# Fitting a nanobody to a DUF3310 protein

How can a binder cover a greasy patch while also satisfying the charges around it? That is the problem posed by this DUF3310 domain-containing protein from Caudoviricetes, whose helices present leucines and isoleucine beside arginines and glutamates. All structures and binding changes here come from computation, not measurement.

Target: MTDHDAVNHPRHYTSHPSGVECLQITRLLSFDAGNAVKYVWRTDLKNGLEDLDKARFYLADHLREIGQYATMPTRAIVLLDLVARAEVELHGRGHYRPRFFRAMVLGDTAAAHLIVNTHLEEIQP

Starting nanobody: EVQLVESGGGLVQAGGSLRLSCVASGIIDDNSFMAWYRQPPGNERDWVATIFRKSILYADSVKGRFTVSRDNAKNTLYLQMNSLEPEDTATYYCWDNDYFIWGQGTLVTVSS

Computed backbone of the complex, before any changes:
């Protein structure tokens, strides 16, 4: 199935396999944390390497300017957990995507950064 | 299914040392994403350290005093705590990100 505009292949009308939409989570988070979630979310849909590099940037900025923890409202925690569980089903427990989303359930931007950075180092010659 | 069991907590005077153990019921290896957290009395759970492959990260408050290690043959994660301070008093939890599970915790009390 080709990735096409919304008219012919309405992938943006379908929820993530968890039933969750990215905006439902990101609107609840700080700028840096929300962008990190957005860019990891997108890696299968658009510019995978570029999006992961952007996610890494926002996680690093959060660590430098705010600290280890991102504030996670209860609703964001619940939604991120649903996403992470679906990602385990799709990719397996050791894949960087479910690991990232589980780190964000805890608001642990240091763990999230390590996960993303390690994956980028593995796929970049 | 994986279970984590922490041990090694207790009462220690400030300046002292303790070594905590976290025994996993399943196999752990270098690819396991594991961490130590702690929950001081009346406070939220707080990150202490993470170990993943060759990387070990520490919270600023414990750098230079705490050391994480893993013995894959024993399926055990360790936390060596040196130069303990009263503010290190907490229940310490082992965490496995891949299974999204916590151990039951082990209490460390540091007296002044």
């Amino acid at each position: 199935m080709t990735d096409h505009d919304a008219v012919n292949h309405p992938r943006h009308y379908t929820s993530h396999p968890s039933g969750v939409e990215c905006l439902q989570i990101t609107r609840l988070l700080s700028f840096d944390a929300g962008n990190a979630v957005k860019y990891v979310w997108r890696t299968d849909l658009k510019n995978g390497l570029e999006d992961l590099d952007k996610a890494r940037f926002y996680l690093a900025d959060h660590l430098r300017e705010i600290g280890q923890y991102a504030t996670m409202p209860t609703r964001a925690i619940v939604l991120l957990d649903l996403v992470a569980r679906a990602e385990v089903e799709l990719h397996g427990r050791g894949h960087y995507r479910p690991r990232f989303f589980r780190a964000m359930v805890l608001g642990d931007t240091a763990a999230a950064h390590l996960i993303v950075n390690t994956h980028l180092e593995e796929i970049q010659p | 299914e994986v279970q984590l069991v922490e041990s090694g907590g207790g009462l220690v005077q400030a300046g002292g040392s303790l070594r905590l153990s976290c025994v996993a019921s399943g196999i752990i290896d270098d690819n396991s994403f594991m961490a130590w957290y702690r929950q001081p009395p009346g406070n939220e759970r707080d990150w202490v350290a993470t170990i993943f492959r060759k990387s070990i990260l520490y919270a600023d408050s414990v750098k230079g005093r705490f050391t994480v290690s893993r013995d894959n043959a024993k399926n055990t994660l360790y936390l060596q705590m040196n130069s303990l301070e009263p503010e290190d008093t907490a229940t310490y939890y082992c965490w496995d990100n891949d299974y999204f599970i916590w151990g039951q915790g082990t209490l460390v009390t540091v007296s002044s």

Both chains are numbered sequentially, without an antibody scheme. Every swap is in the binder, and each mutant is compared with the parent, the best design so far.

## Phenylalanine 100 to tryptophan

Phe100, in CDR3, rests against target Arg102 and Val105. What does a larger ring do?

Prediction: Computed binding goes down. Trp100 keeps Arg102 but leaves Val105, and binder Trp102 loses target Leu106, perhaps because the extra bulk disturbs packing.

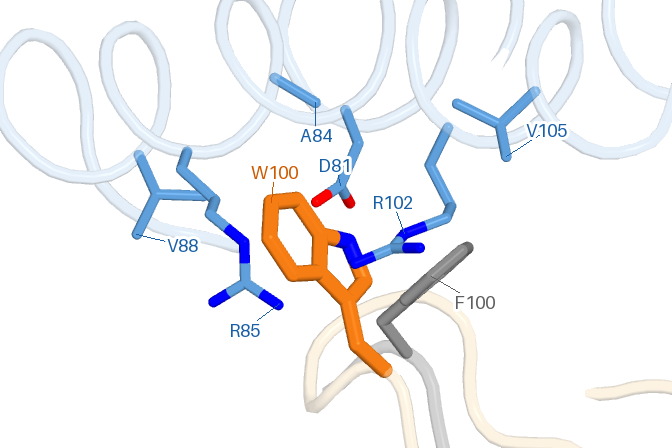
Phenylalanine 100 to tryptophan near target Arg102 and Val105, with the old side chain gray, the new orange and target residues blue. These views use one predicted model apiece and draw its polar contacts as dashes; the discussion ignores those that don't recur across predictions.

## Phenylalanine 52 to tyrosine, phenylalanine 100 to tryptophan

Phe52, in CDR2, lies against target Arg99, Leu114 and Thr118. What if it gains a hydroxyl alongside the Phe100 swap?

Prediction: The pair is predicted to be very harmful. Both rings keep their partners, and Tyr52 adds a hydrogen bond to Arg99. Since Trp100 alone costs less, the hydroxyl probably adds harm, possibly by being partly buried.

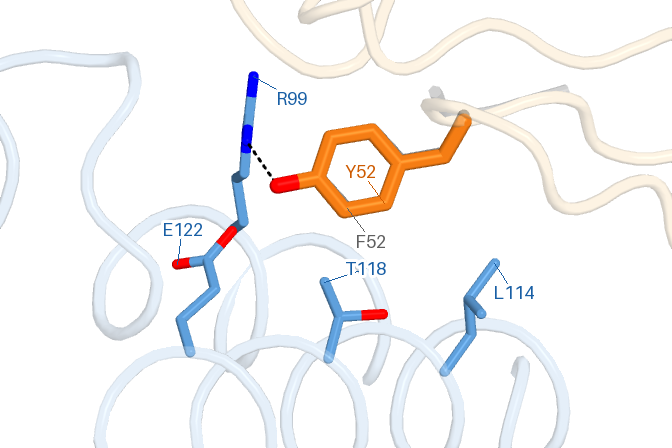
Phenylalanine 52 to tyrosine beside target Arg99, Leu114 and Thr118.

## Serine 55 to arginine

Ser55, in CDR2, touches target Leu114. How does a long cation fare?

Prediction: The swap is predicted to be neutral. Arg55 keeps Leu114 and forms a salt bridge with target Glu121, whose benefit may be offset by lost hydration.

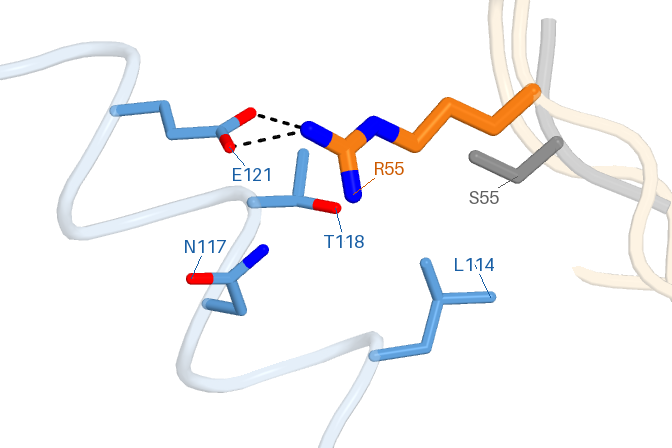
Serine 55 to arginine near target Leu114 and Glu121.

## Tryptophan 95 to phenylalanine

Trp95, in CDR3, meets target Leu106. What follows from shrinking the ring?

Prediction: This is a better predicted binder and becomes the parent. Phe95 keeps Leu106, and binder Phe100 now reaches it too, suggesting that the smaller ring allows closer packing.

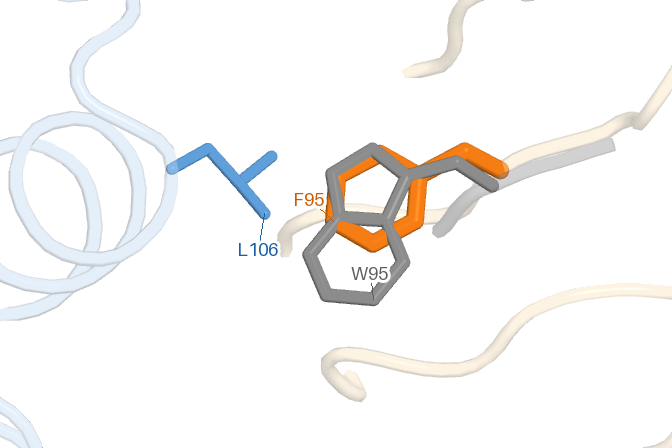
Tryptophan 95 to phenylalanine beside target Leu106.

## Serine 55 to lysine, asparagine 97 to isoleucine

Ser55 touches target Leu114, while Asn97, in CDR3, hydrogen-bonds to target Arg102. What do a cation and a branched hydrocarbon bring?

Prediction: Computed binding goes up, and both swaps carry forward. Lys55 hydrogen-bonds to target Thr118 and pairs with Glu121. Ile97 keeps a backbone bond to Arg102 and nestles against target Arg99, Arg102 and Ala103. Either may outweigh the lost salt bridge between binder Asp98 and Arg102.

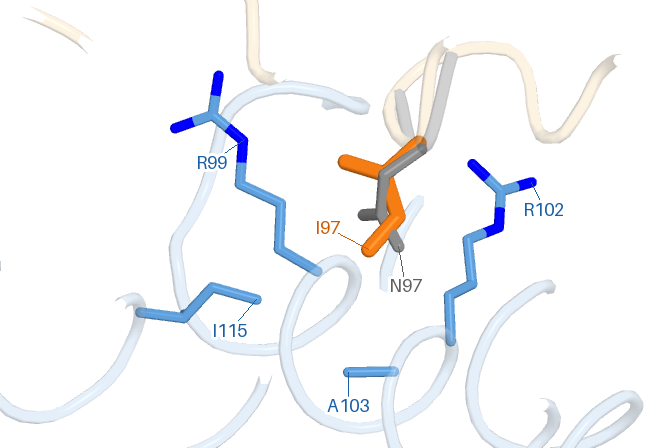
Asparagine 97 to isoleucine among target Arg99, Arg102 and Ala103.

## Isoleucine 97 to glutamate, tyrosine 99 to glycine

Ile97 sits against target Arg99, Arg102 and Ala103, and Tyr99 against target Arg93. How do an acid and a glycine compare?

Prediction: The mutant is a far poorer predicted binder. Glu97 loses that packing and approaches the like charge of target Asp108, while Gly99 only grazes Arg93. Both plausibly contribute.

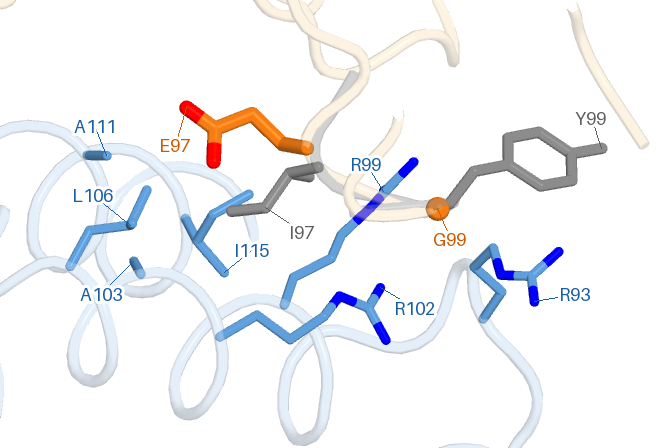
Isoleucine 97 to glutamate and tyrosine 99 to glycine near target Arg93, Arg99 and Arg102.

## Asparagine 31 to aspartate, leucine 57 to glutamate, phenylalanine 100 to tryptophan

Asn31, in CDR1, makes a backbone hydrogen bond with target Arg99. Leu57 touches target Leu114, and Phe100 covers target Arg102, Val105 and Leu106. What is the combined effect?

Prediction: The trio is predicted to be deleterious. All those contacts persist and Asp31 adds a salt bridge to Arg99, but binder Asp46 loses its hydrogen bond to target Tyr69. No single swap can be blamed.

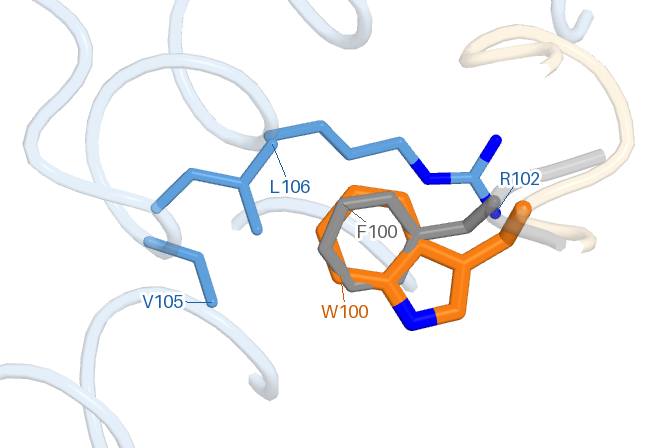
Phenylalanine 100 to tryptophan beside target Arg102, Val105 and Leu106.

## Leucine 57 to glutamate, phenylalanine 100 to tryptophan

What happens when the same Leu57 and Phe100 swaps are made with Asn31 left alone?

Prediction: Computed binding again goes down, so the loss does not require Asp31. The contacts are unchanged and explain little, though Glu57 sets a charge against nonpolar target Leu114.

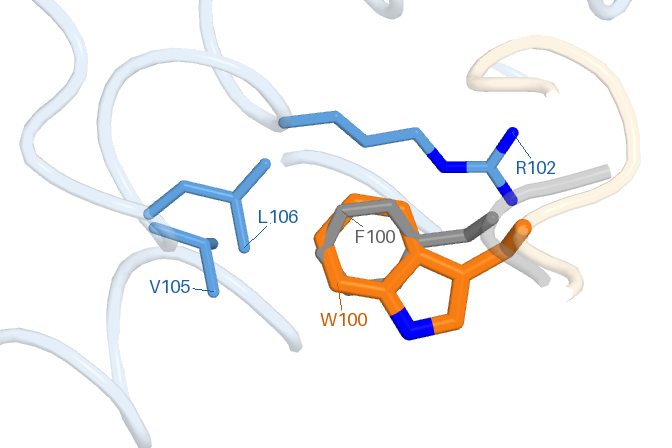
Phenylalanine 100 to tryptophan with target Arg102, Val105 and Leu106.

## Phenylalanine 52 to serine, aspartate 98 to glutamine

Phe52 spans target Arg99, Leu114 and Thr118. Asp98 pairs with Arg99 and makes backbone bonds with target Arg93 and Arg102. How do neutral polar replacements fare?

Prediction: They are predicted to be strongly deleterious. No reliable pose emerges, so the new contacts are unknown; losing the ring, the charge or both could be responsible.

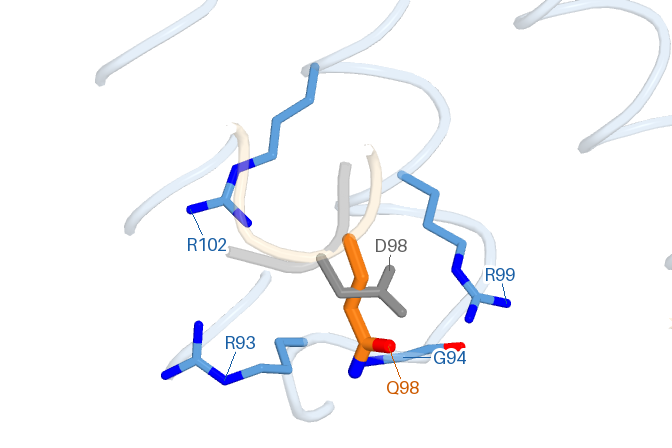
Aspartate 98 to glutamine, overlaid on the parent's pose, near target Arg93, Arg99 and Arg102.

## Threonine 50 to asparagine, tyrosine 99 to aspartate

Thr50 skims target Leu114, and Tyr99 leans on target Arg93. What does this pair change?

Prediction: The result is a poorer predicted binder. Asn50 makes only glancing contacts, while Asp99 forms a salt bridge with Arg93. That charge pair may not replace the ring's packing, though Asn50 could also be at fault.

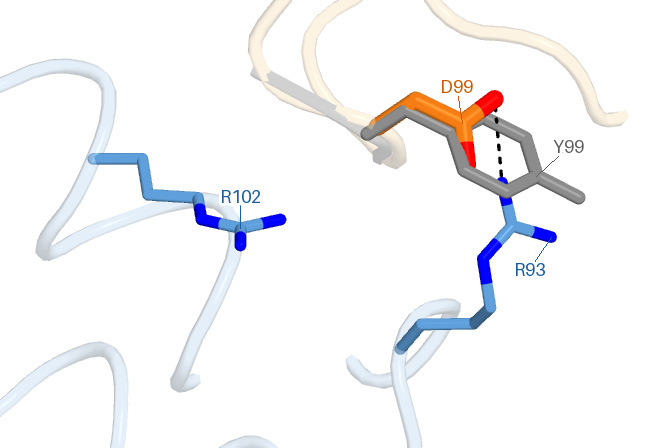
Tyrosine 99 to aspartate near target Arg93 and Arg102.

## Asparagine 31 to aspartate, serine 32 to asparagine, phenylalanine 100 to tryptophan

Asn31 bonds to target Arg99, Ser32 has no steady partner, and Phe100 covers target Arg102, Val105 and Leu106. Where does this combination land?

Prediction: It is predicted to be harmless, without improving on the parent. Asp31 pairs with Arg99, Asn32 brushes it, and Trp100 keeps the ring's contacts. Trp100 thus seems tolerable in some settings, casting suspicion on Glu57 earlier.

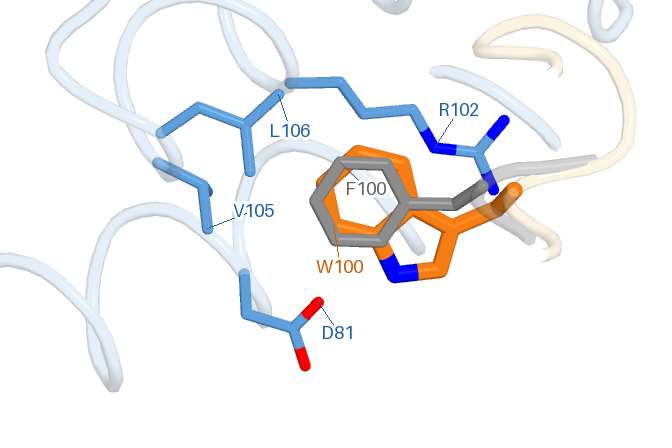
Phenylalanine 100 to tryptophan among target Asp81, Arg102, Val105 and Leu106.

## Phenylalanine 95 to glutamate

Phe95 rests on target Leu106. How does an acid behave here?

Prediction: Computed binding goes down sharply. Glu95 hardly reaches Leu106, and binder Phe52 loses target Arg99. A carboxylate probably suits this nonpolar spot badly.

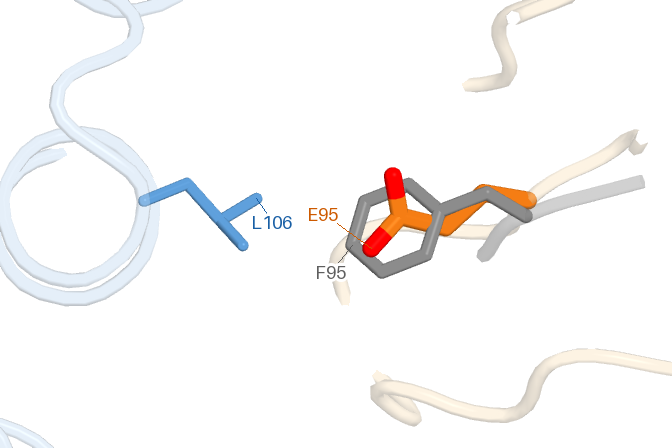
Phenylalanine 95 to glutamate beside target Leu106.

## Arginine 53 to isoleucine, lysine 55 to arginine, isoleucine 97 to alanine

Arg53 pairs with target Glu122, Lys55 with target Glu121, and Ile97 lies against target Arg99, Arg102 and Ala103. What results from changing all three?

Prediction: The set is predicted to be very harmful. Arg55 still pairs with Glu121 but lacks the bond to target Thr118, Ile53 forfeits its salt bridge, and Ala97 scarcely meets Arg102. The losses probably add up.

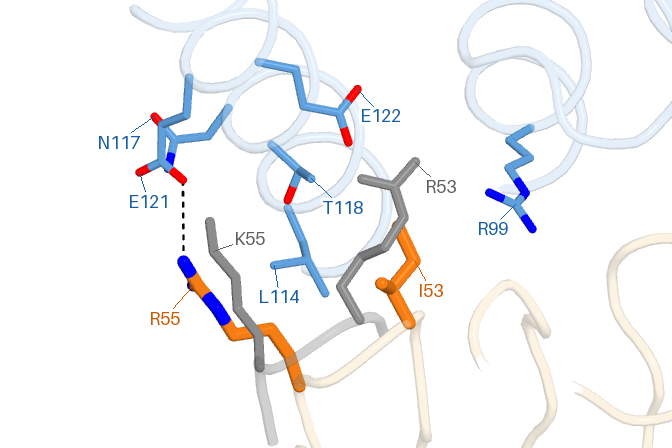
Lysine 55 to arginine and arginine 53 to isoleucine near target Thr118, Glu121 and Glu122.

## Lysine 55 to aspartate, tyrosine 99 to glutamine

Lys55 engages target Thr118 and Glu121, and Tyr99 touches target Arg93. What do charge reversal and ring removal do together?

Prediction: They give a much poorer predicted binder. Asp55 contacts only target Leu114, and Gln99 just grazes Arg93 and target Arg102. Lost charge pairing and lost packing are both plausible causes.

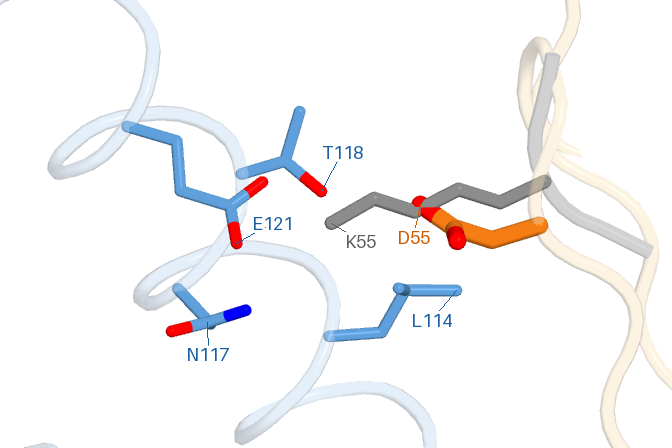
Lysine 55 to aspartate near target Leu114, Thr118 and Glu121.

## Phenylalanine 33 to leucine

Phe33, in CDR1, covers target Ala111, Leu114 and Ile115. How does a smaller hydrophobe compare?

Prediction: The swap is predicted to be deleterious. Leu33 retains only Ile115, suggesting that the ring's breadth matters.

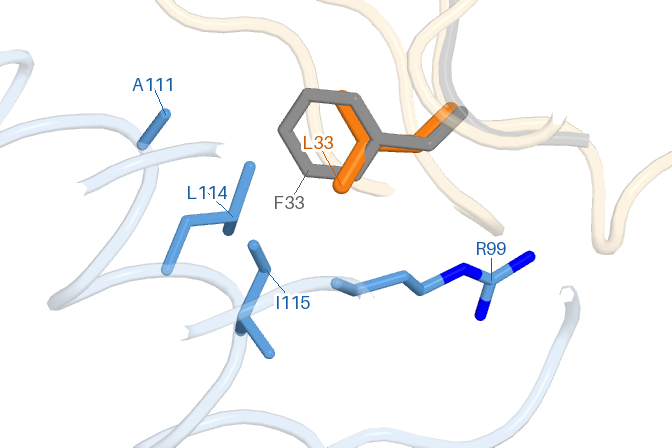
Phenylalanine 33 to leucine beside target Ala111, Leu114 and Ile115.

## Arginine 53 to leucine, phenylalanine 100 to serine

Arg53 pairs with target Glu122 but sits near the like charge of target Arg99, while Phe100 covers target Arg102, Val105 and Leu106. What follows from replacing both?

Prediction: Computed binding goes down steeply. Leu53 has no salt bridge, and Ser100 offers only a hydrogen bond to Arg102, apparently too little for the charge pair and packing lost.

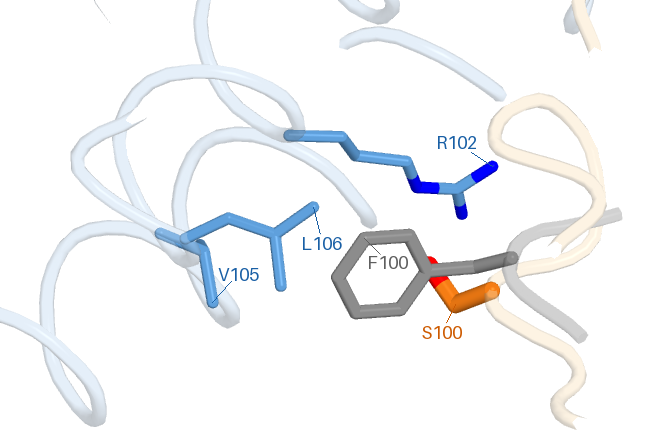
Phenylalanine 100 to serine near target Arg102, Val105 and Leu106.

## Serine 32 to asparagine, arginine 53 to lysine, aspartate 98 to glutamate

Ser32 lacks a steady partner, Arg53 pairs with target Glu122, and Asp98 with target Arg99. What do swaps that preserve charge achieve?

Prediction: They are predicted to be beneficial, giving a new parent. Asn32 stays unengaged, while Lys53 and Glu98 keep their salt bridges and also pack against those partners. Closer fit may explain the gain, but no swap is isolated.

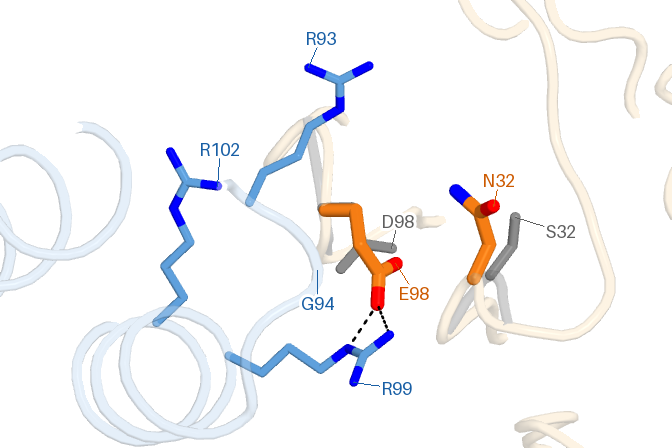
Aspartate 98 to glutamate and serine 32 to asparagine near target Arg93, Arg99 and Arg102.

## Leucine 57 to methionine

Leu57, in CDR2, touches target Leu114. What does a more flexible hydrophobe do?

Prediction: The swap is predicted to be neutral, and Leu57 stays. Met57 makes the same contact, presumably with similar nonpolar surface.

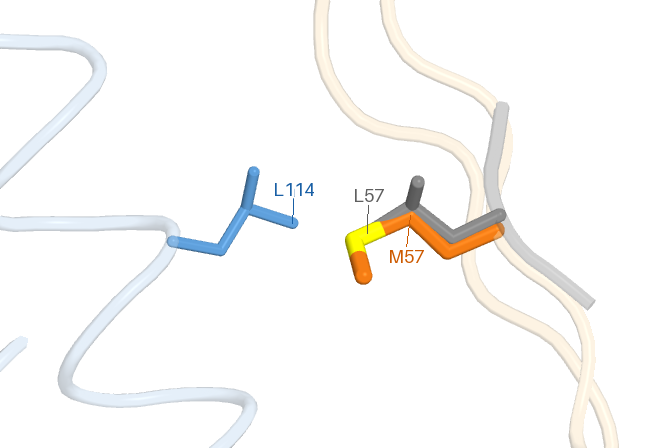
Leucine 57 to methionine beside target Leu114.

## What this target wants

The best design carries Asn32, Lys53, Lys55, Phe95, Ile97 and Glu98. It is a far better predicted binder than the start, with a confidently modelled interface.

Final nanobody: EVQLVESGGGLVQAGGSLRLSCVASGIIDDNNFMAWYRQPPGNERDWVATIFKKKILYADSVKGRFTVSRDNAKNTLYLQMNSLEPEDTATYYCFDIEYFIWGQGTLVTVSS

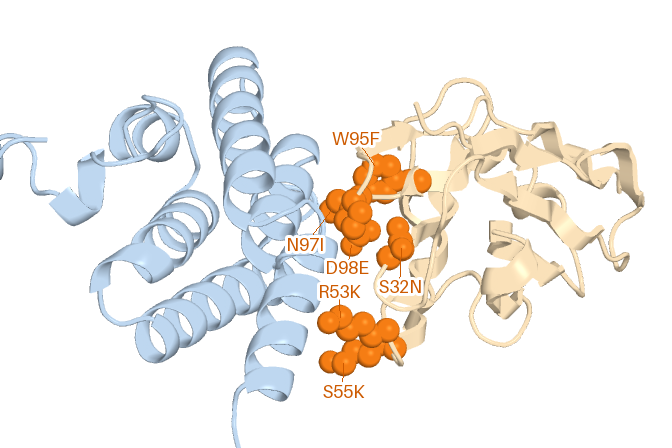
The final complex, with the target pale blue, the binder pale orange and side chains changed from the start as orange spheres.

The predictions favor a nonpolar center: binder Phe33, Phe52 and Leu57 (or methionine) around target Leu114, Phe95 and Phe100 around target Leu106, and Ile97 against target Ala103 and its neighboring arginines. Binder framework residues Tyr37, Asp46, Trp47 and Trp102 add contacts but go untested.

Around that center, they favor binder lysines at 53 and 55 facing target Glu122 and Glu121, an acid at 98 facing target Arg99, and Tyr99 against target Arg93, although the support comes from combined swaps.

They disfavor an acid at binder position 95, a smaller side chain at 33, tyrosine at 52, and combinations that put acids at 55, 57 or 97 or strip away rings. Tryptophan brings no predicted advantage at 95 or 100, and an added salt bridge does not by itself ensure better computed binding.